The target was DUF724 domain-containing protein 3-like from Mercurialis annua, possibly a single domain of it: MKFKAGDKVEVCCKQNGYVGSYYEATVVEPLDQDHSYSVRYKYSVEENTSLTEIVPADEVRPPPPPAPGMSPKISGFLRYKAVDAFDGVGWWVGQITRKKGSSQYDVYLTTIGLELTLQSSQLRPHLDWDHNESKWDSRVYR

The starting design was a 67-residue minibinder: MKFKIEKFINDDGDLQFTLYEVDDDGNKTELAEEVFELDEDEDIEEQIRRYQGKALTPFIDVIKRYQ

The predicted pose of the binder on its target:
Amino acid sequence: MKFKAGDKVEVCCKQNGYVGSYYEATVVEPLDQDHSYSVRYKYSVEENTSLTEIVPADEVRPPPPPAPGMSPKISGFLRYKAVDAFDGVGWWVGQITRKKGSSQYDVYLTTIGLELTLQSSQLRPHLDWDHNESKWDSRVYR
Amino acid sequence: MKFKIEKFINDDGDLQFTLYEVDDDGNKTELAEEVFELDEDEDIEEQIRRYQGKALTPFIDVIKRYQ
Repeated sequence: MKFKAGDKVEVCCKQNGYVGSYYEATVVEPLDQDHSYSVRYKYSVEENTSLTEIVPADEVRPPPPPAPGMSPKISGFLRYKAVDAFDGVGWWVGQITRKKGSSQYDVYLTTIGLELTLQSSQLRPHLDWDHNESKWDSRVYR
Repeated sequence: MKFKIEKFINDDGDLQFTLYEVDDDGNKTELAEEVFELDEDEDIEEQIRRYQGKALTPFIDVIKRYQ
């Protein structure tokens, strides 16, 4: 899949310590015949700073859609194999281990080994992008 | 190696988040803390949610040093 300037994307970082993280960004420009992209990140740890970076094309994916086949009557996030947890900058893959209230969940962030309690507003269903087929994996339920 | 965040109101009356390393025996070692003053005029659950998000970023940076 090819992206153009202005496209909203996510960077799926492959660096050690960042596996399982996803950072929202906008494409600044394609480079090297679409083998890489200059991207501008939506969120930064530093105030009033917009970070740009050149990333390999295989670390870039489109923004995830809403989870397919979601029923409004199914129990919240417990039904998903995995979720992403928002840390204010990026999303981290994890698993719901317990629902603790109407909108609270215990979450284990599997790639960094961290257990914490999060609100549903900090969560989204985890979806995998198949770079070879340019398709989302629709198998999201337990 | 496992990590855990706990939250509580500390002796100063402030909201504290503490990051622990947890060994296989369940022993906890404190790695970091973030402390926030609570505004009595604002909803406490909103403040807890907001401050938990603010604490998580530096805690993930600490965790990465142990990876």

The site centered on a target strand running from Gly113 to Gln119, together with Trp92 and loops bearing Gly17, Tyr18 and Asp87. The binder's first strand paired with the target strand through backbone hydrogen bonds from Phe3 and Ile5, while its helix presented Gln52, Leu56, Ile60, Ile63 and Lys64 to the site. Every structure and outcome described here was computed, and none was measured.

The first variant put tyrosine in place of Lys2, which grazed target Gly113, and methionine in place of Ile5, which lay against target Leu114 and Leu116. Predicted binding improved, and this became the working design. Tyr2 rested on target Glu115, while Met5 kept the backbone bond to Glu115 and the contact with Leu116. Either mutation could have supplied the gain.

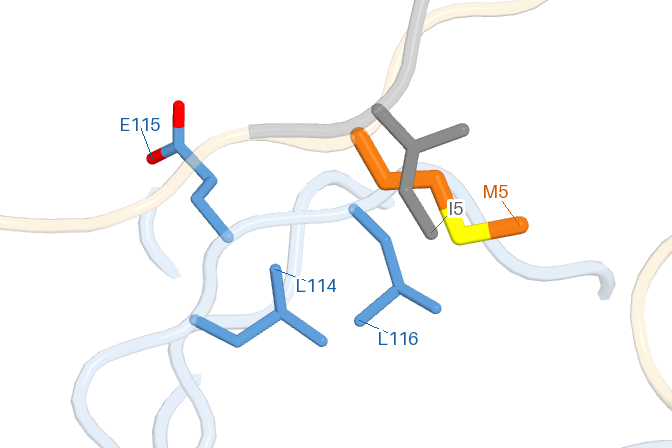
Methionine in place of Ile5 near target Leu114, Glu115 and Leu116, with the old side chain gray, the new one orange and target residues blue. In every panel, a dashed line is a polar contact in that particular model; some don't hold up in repeat predictions, and the text doesn't count them.

Valine in place of Phe3 was combined with tyrosine in place of Leu56. Phe3 had touched target Gly113 and Leu114, and Leu56 target Asp87. Computed binding went down. Tyr56 added a contact with Leu114, but Val3 lost both packing contacts and the backbone bond to Gly113. Weaker strand pairing was a plausible cause, though neither mutation was tested alone.

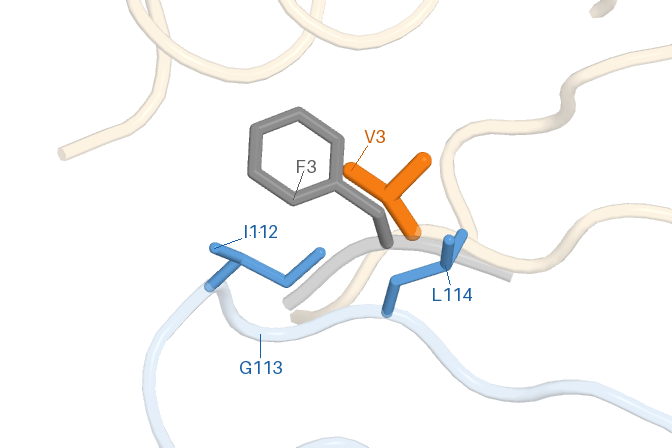
Valine in place of Phe3, with target Ile112, Gly113 and Leu114.

Lysine was then tried in place of Leu56, the neighbor of target Asp87. Predicted binding was essentially unchanged, and leucine stayed. Lys56 formed a salt bridge with Asp87 and touched target Trp92 and Leu114. The cost of drawing charged groups out of water may have offset these contacts.

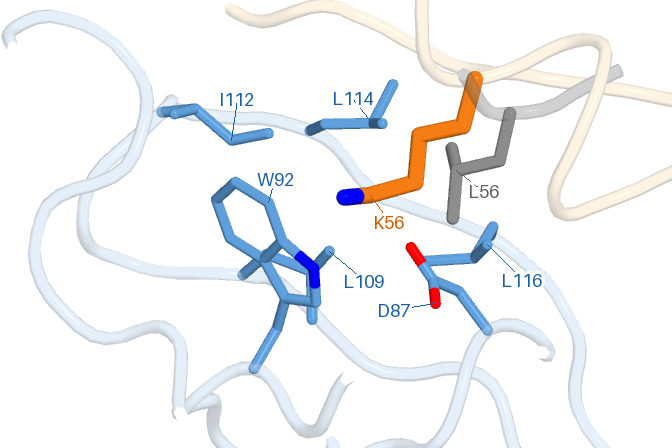
Lysine in place of Leu56, with target Asp87, Trp92 and Leu114 among the surrounding residues.

Another variant had glycine in place of Ile60, which sat against target Tyr18 and Trp92, and lysine in place of Ile63, which sat against target Leu114. It ranked lower in silico. The binder shifted, Gly60 made no lasting contact, and Lys63 only brushed Tyr18. Removing two hydrophobic side chains probably left this patch poorly covered, and glycine also tends to destabilize helices.

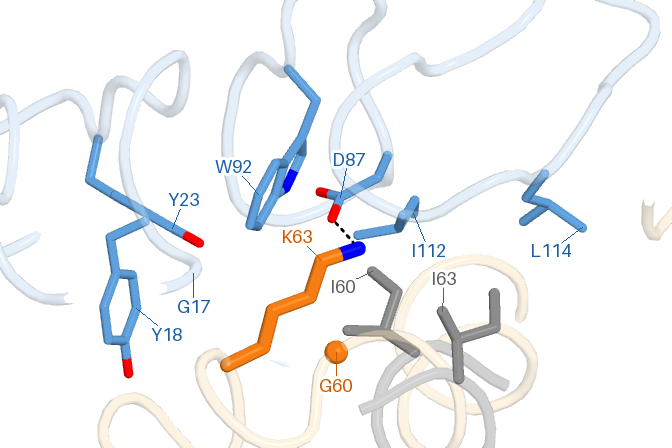
Glycine in place of Ile60 and lysine in place of Ile63, with target residues including Tyr18, Trp92 and Leu114.

Valine in place of Ile63 altered only that partner of target Leu114. Predicted binding was reduced. Val63 met target Ile112 instead, as did binder Ile60. Valine is just one carbon smaller, so the result suggested that this position needed a close fit to Leu114.

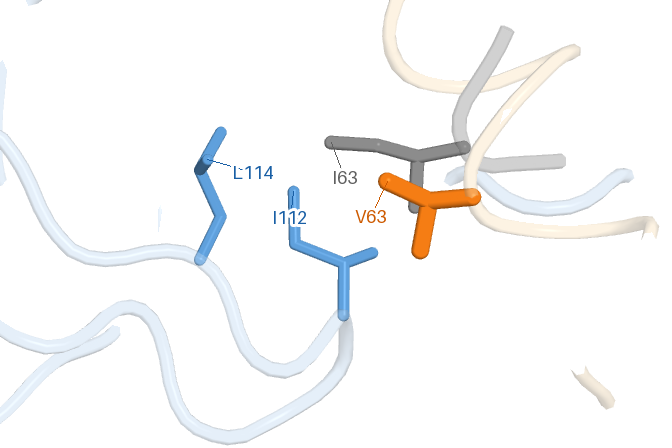
Valine in place of Ile63, with target Ile112 and Leu114.

On the binder's strand, phenylalanine in place of Tyr2 was paired with glutamate in place of Lys4. Tyr2 had rested on target Glu115, and Lys4 had lightly touched Leu114 and Glu115. Computed binding fell sharply. Both new residues kept much the same contacts, which therefore did not explain the fall. Reversing a charge near acidic Glu115 was one possible cause, and losing the tyrosine hydroxyl another.

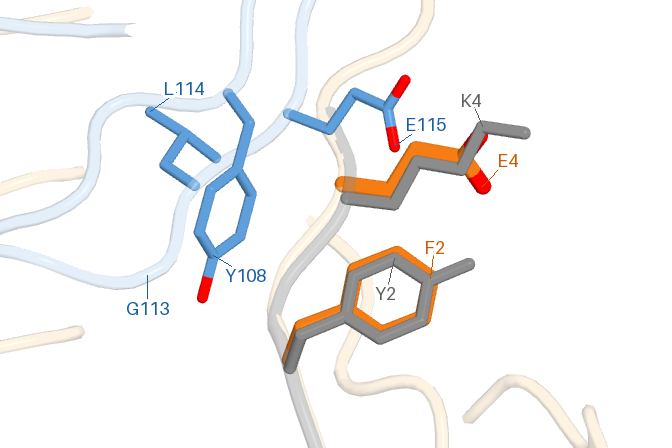
Phenylalanine in place of Tyr2 and glutamate in place of Lys4, with target Tyr108, Gly113, Leu114 and Glu115.

Glutamate in place of Lys4, at the fringe of target Leu114 and Glu115, was also combined with valine in place of Ile63, which touched Leu114. This variant greatly underperformed the working design in silico. Glu4 lay close to the like charge of Glu115, and Val63 only skimmed target Ile112. Valine alone had cost less, so the additional loss pointed to Glu4, probably through repulsion.

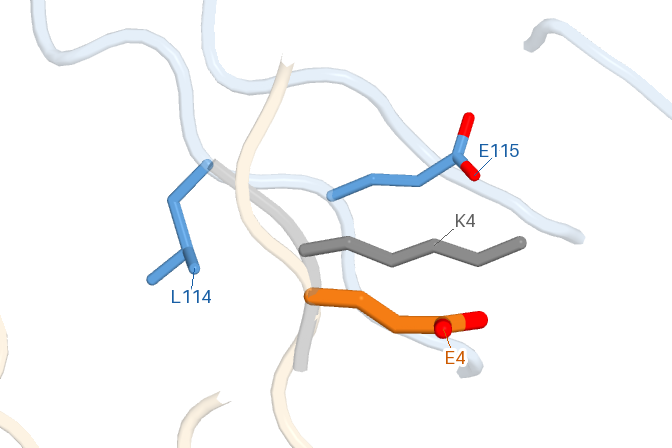
Glutamate in place of Lys4, with target Leu114 and Glu115.

Threonine in place of Leu19, on the binder's second strand, came with aspartate in place of Glu45, on its helix. The old residues had made marginal contact with target Leu114 and Gln119, respectively. Predicted binding declined. Neither replacement held a contact, and binder Arg49 lost its contact with target Gln122. Both new residues might also have supported the binder's own fold less well.

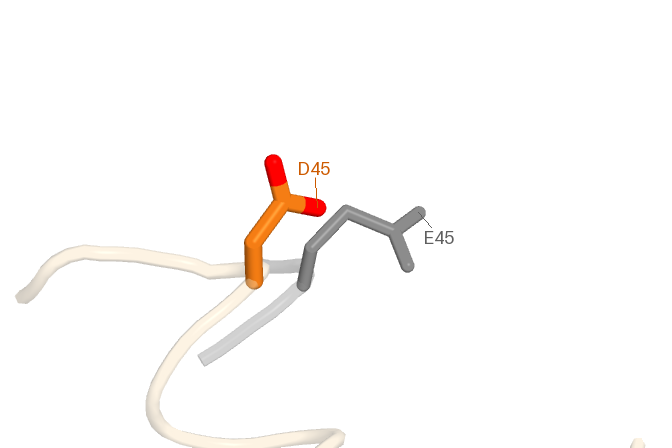
Aspartate in place of Glu45, with the old binder laid onto the new pose and no target residue near enough to draw.

At the binder's C terminus, methionine was put in place of Gln67, which just reached target Ile112. The computed ranking hardly moved, and glutamine was retained. Met67 made only glancing contact with target Thr111 and Ile112, apparently burying too little surface to matter.

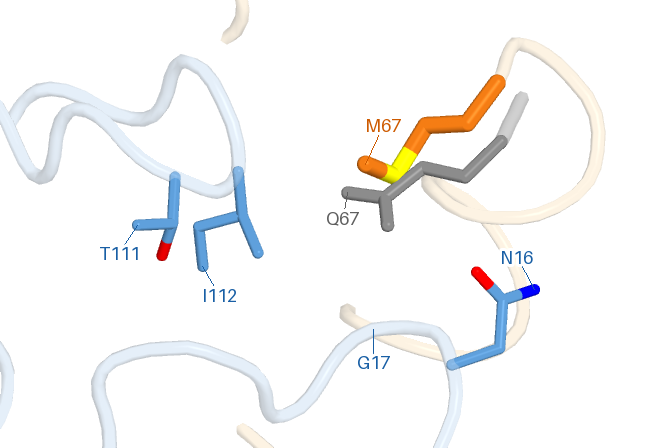
Methionine in place of Gln67, with target Asn16, Gly17, Thr111 and Ile112.

Phenylalanine in place of Asp61 changed a helix position that had no steady contact with the target. Predicted binding stayed about level, and the mutation was not kept. Phe61 found no partner either, so its ring presumably added little to the interface.

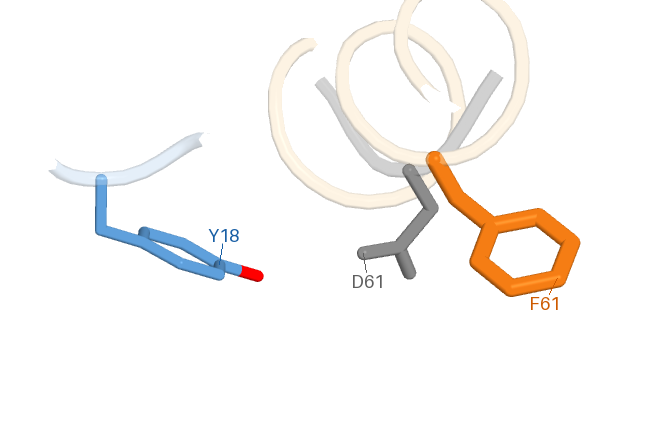
Phenylalanine in place of Asp61, with target Tyr18.

One variant carried phenylalanine in place of both Met5 and Ile63, which had touched target Leu116 and Leu114, respectively. Computed binding dropped. Phe5 preserved methionine's contacts, but Phe63 lay against target Ile112 instead, and binder Phe3 also lost Leu114. As with valine, a change at position 63 went with poorer coverage of Leu114, although Phe5 may have shared the blame.

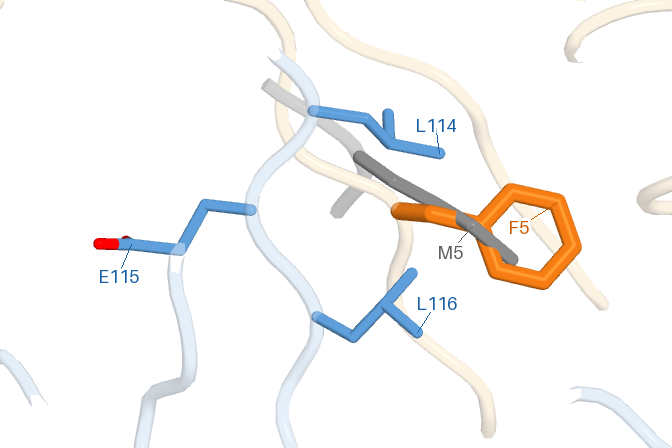
Phenylalanine in place of Met5, with target Leu114, Glu115 and Leu116.

Histidine in place of Met5 was tested with leucine in place of Gln52. Met5 had bonded to the backbone of target Glu115 and touched Leu116, while Gln52 had loosely bordered target Leu116, Thr117, Leu118 and Gln122. Predicted binding was greatly reduced. His5 still touched Leu116 but lost the backbone bond, and Leu52 lay against target Asp87. Frayed strand pairing was a likely contributor, though the two effects could not be separated.

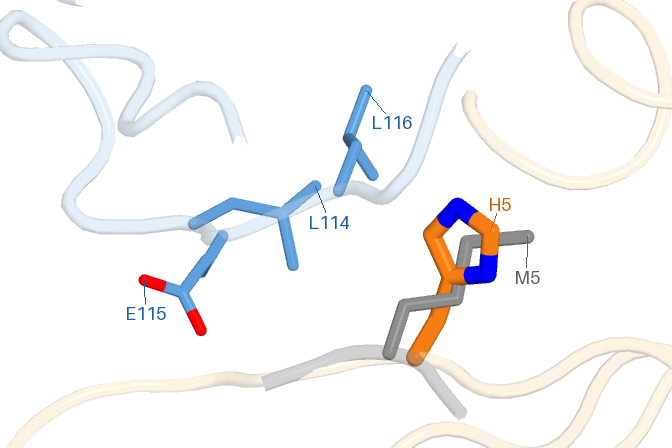
Histidine in place of Met5, with target Leu114, Glu115 and Leu116.

Isoleucine in place of Gln67 revisited the terminal residue that grazed target Ile112. The variant ranked about equally in silico and was set aside. Ile67 made firmer contact with Ile112, but hydrophobic contact at a probably mobile chain end again seemed to count for little.

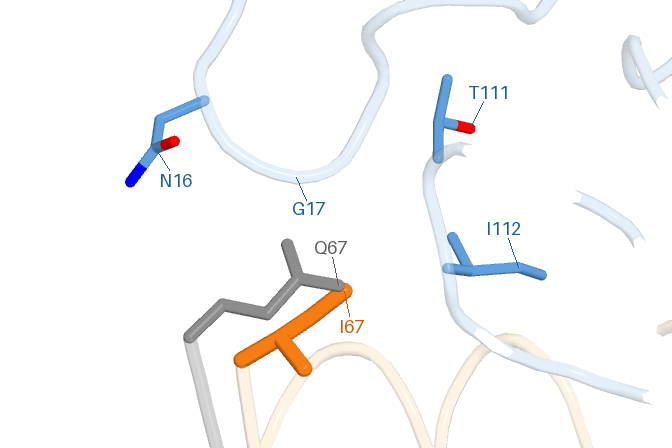
Isoleucine in place of Gln67, with target Asn16, Gly17, Thr111 and Ile112.

Tyrosine in place of Met5, the partner of target Glu115 and Leu116, was joined by leucine in place of Arg49, which lay against target Gln122. The pair underperformed the working design in silico. Tyr5 touched target Leu114 and Leu116 but lacked the backbone bond to Glu115, while Leu49 kept Gln122 and added target Gly88. The missing bond again suggested disturbed strand pairing.

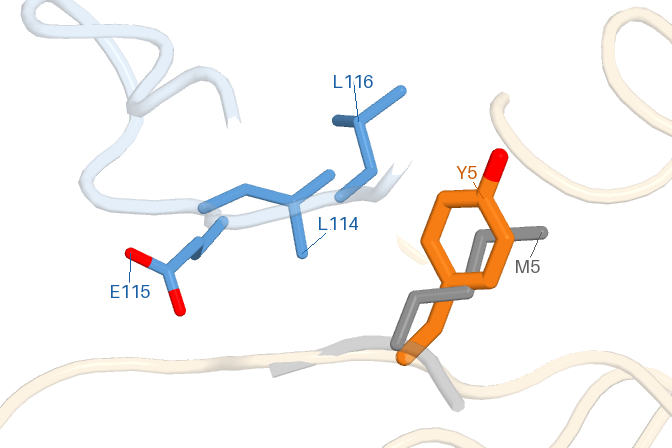
Tyrosine in place of Met5, with target Leu114, Glu115 and Leu116.

Leucine in place of Arg49, beside target Gln122, was then examined alone. Computed binding went up, and this became the working design. Leu49 again lay against target Gly88 and Gln122, where a compact nonpolar side chain may have settled more readily than a long charged one. The comparison also assigned the preceding loss to Tyr5, whose ring probably suited the paired strands less well than flexible methionine.

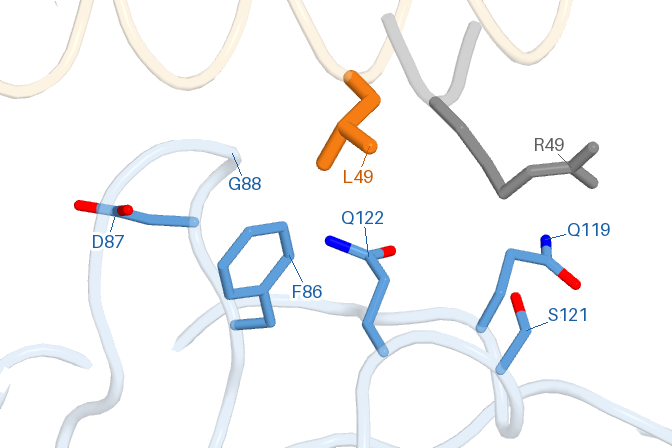
Leucine in place of Arg49, with target residues including Phe86, Gly88 and Gln122.

Histidine in place of Gly53 was combined with leucine in place of Lys64. Gly53 had scarcely reached target Asp87, while Lys64 had touched target Asn16 and Gly17 and hydrogen-bonded to the Asn16 backbone. Predicted binding improved, and both mutations were carried forward. His53 made backbone and side-chain hydrogen bonds with Asp87 and rested against it and target Val89. Leu64 kept the packing without the hydrogen bond. The new contacts made histidine the likelier contributor, but its share was not isolated.

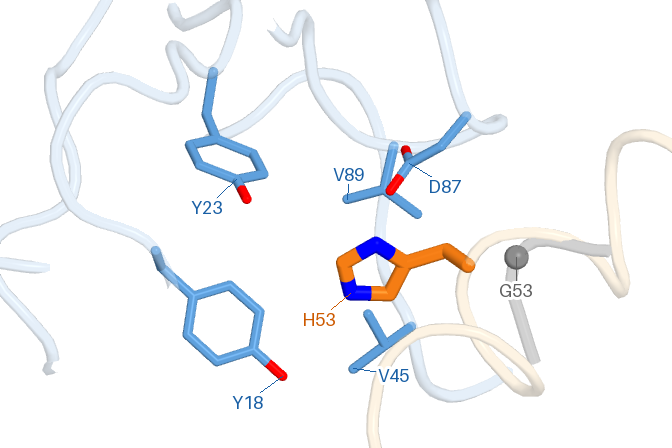
Histidine in place of Gly53, with target residues including Asp87 and Val89.

That variant was the best overall. With Tyr2, Met5, Leu49, His53 and Leu64, it ranked far above the starting design in silico, and its interface was predicted with confidence: MYFKMEKFINDDGDLQFTLYEVDDDGNKTELAEEVFELDEDEDIEEQILRYQHKALTPFIDVILRYQ

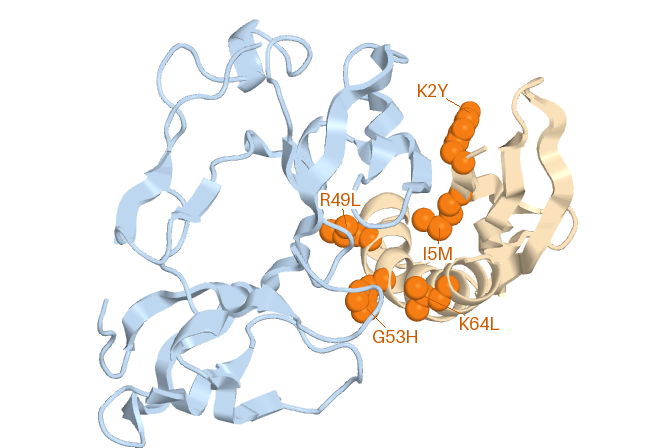
The whole final complex, with the target pale blue, the binder pale orange and the side chains that differ from the start as orange spheres.

For this target, the predictions favored a binder strand paired with target Gly113 and Glu115 through the backbone of positions 3 and 5. The preferred strand had phenylalanine at 3 against target Leu114 and methionine at 5 against Leu116. Tyrosine at 2 and lysine at 4 both met Glu115, the lysine through a salt bridge in the final model. Glutamate at 4 and rings at 5 appeared only in variants with lower predicted binding.

Along the binder's helix, the predictions favored mostly aliphatic side chains: leucine at 49 by target Phe86, Gly88 and Gln122, isoleucine at 60 over Tyr18 and Trp92, and isoleucine at 63 against Leu114, where even valine fell short. Histidine at 53, a hydrogen-bonding partner for target Asp87, was favored jointly with leucine at 64, by target Asn16 and Gly17. Position 56 accepted leucine or lysine. The computed results argued against stripping the hydrophobic side chains from 60 and 63, and gave no reward for adding such side chains at 61 or 67.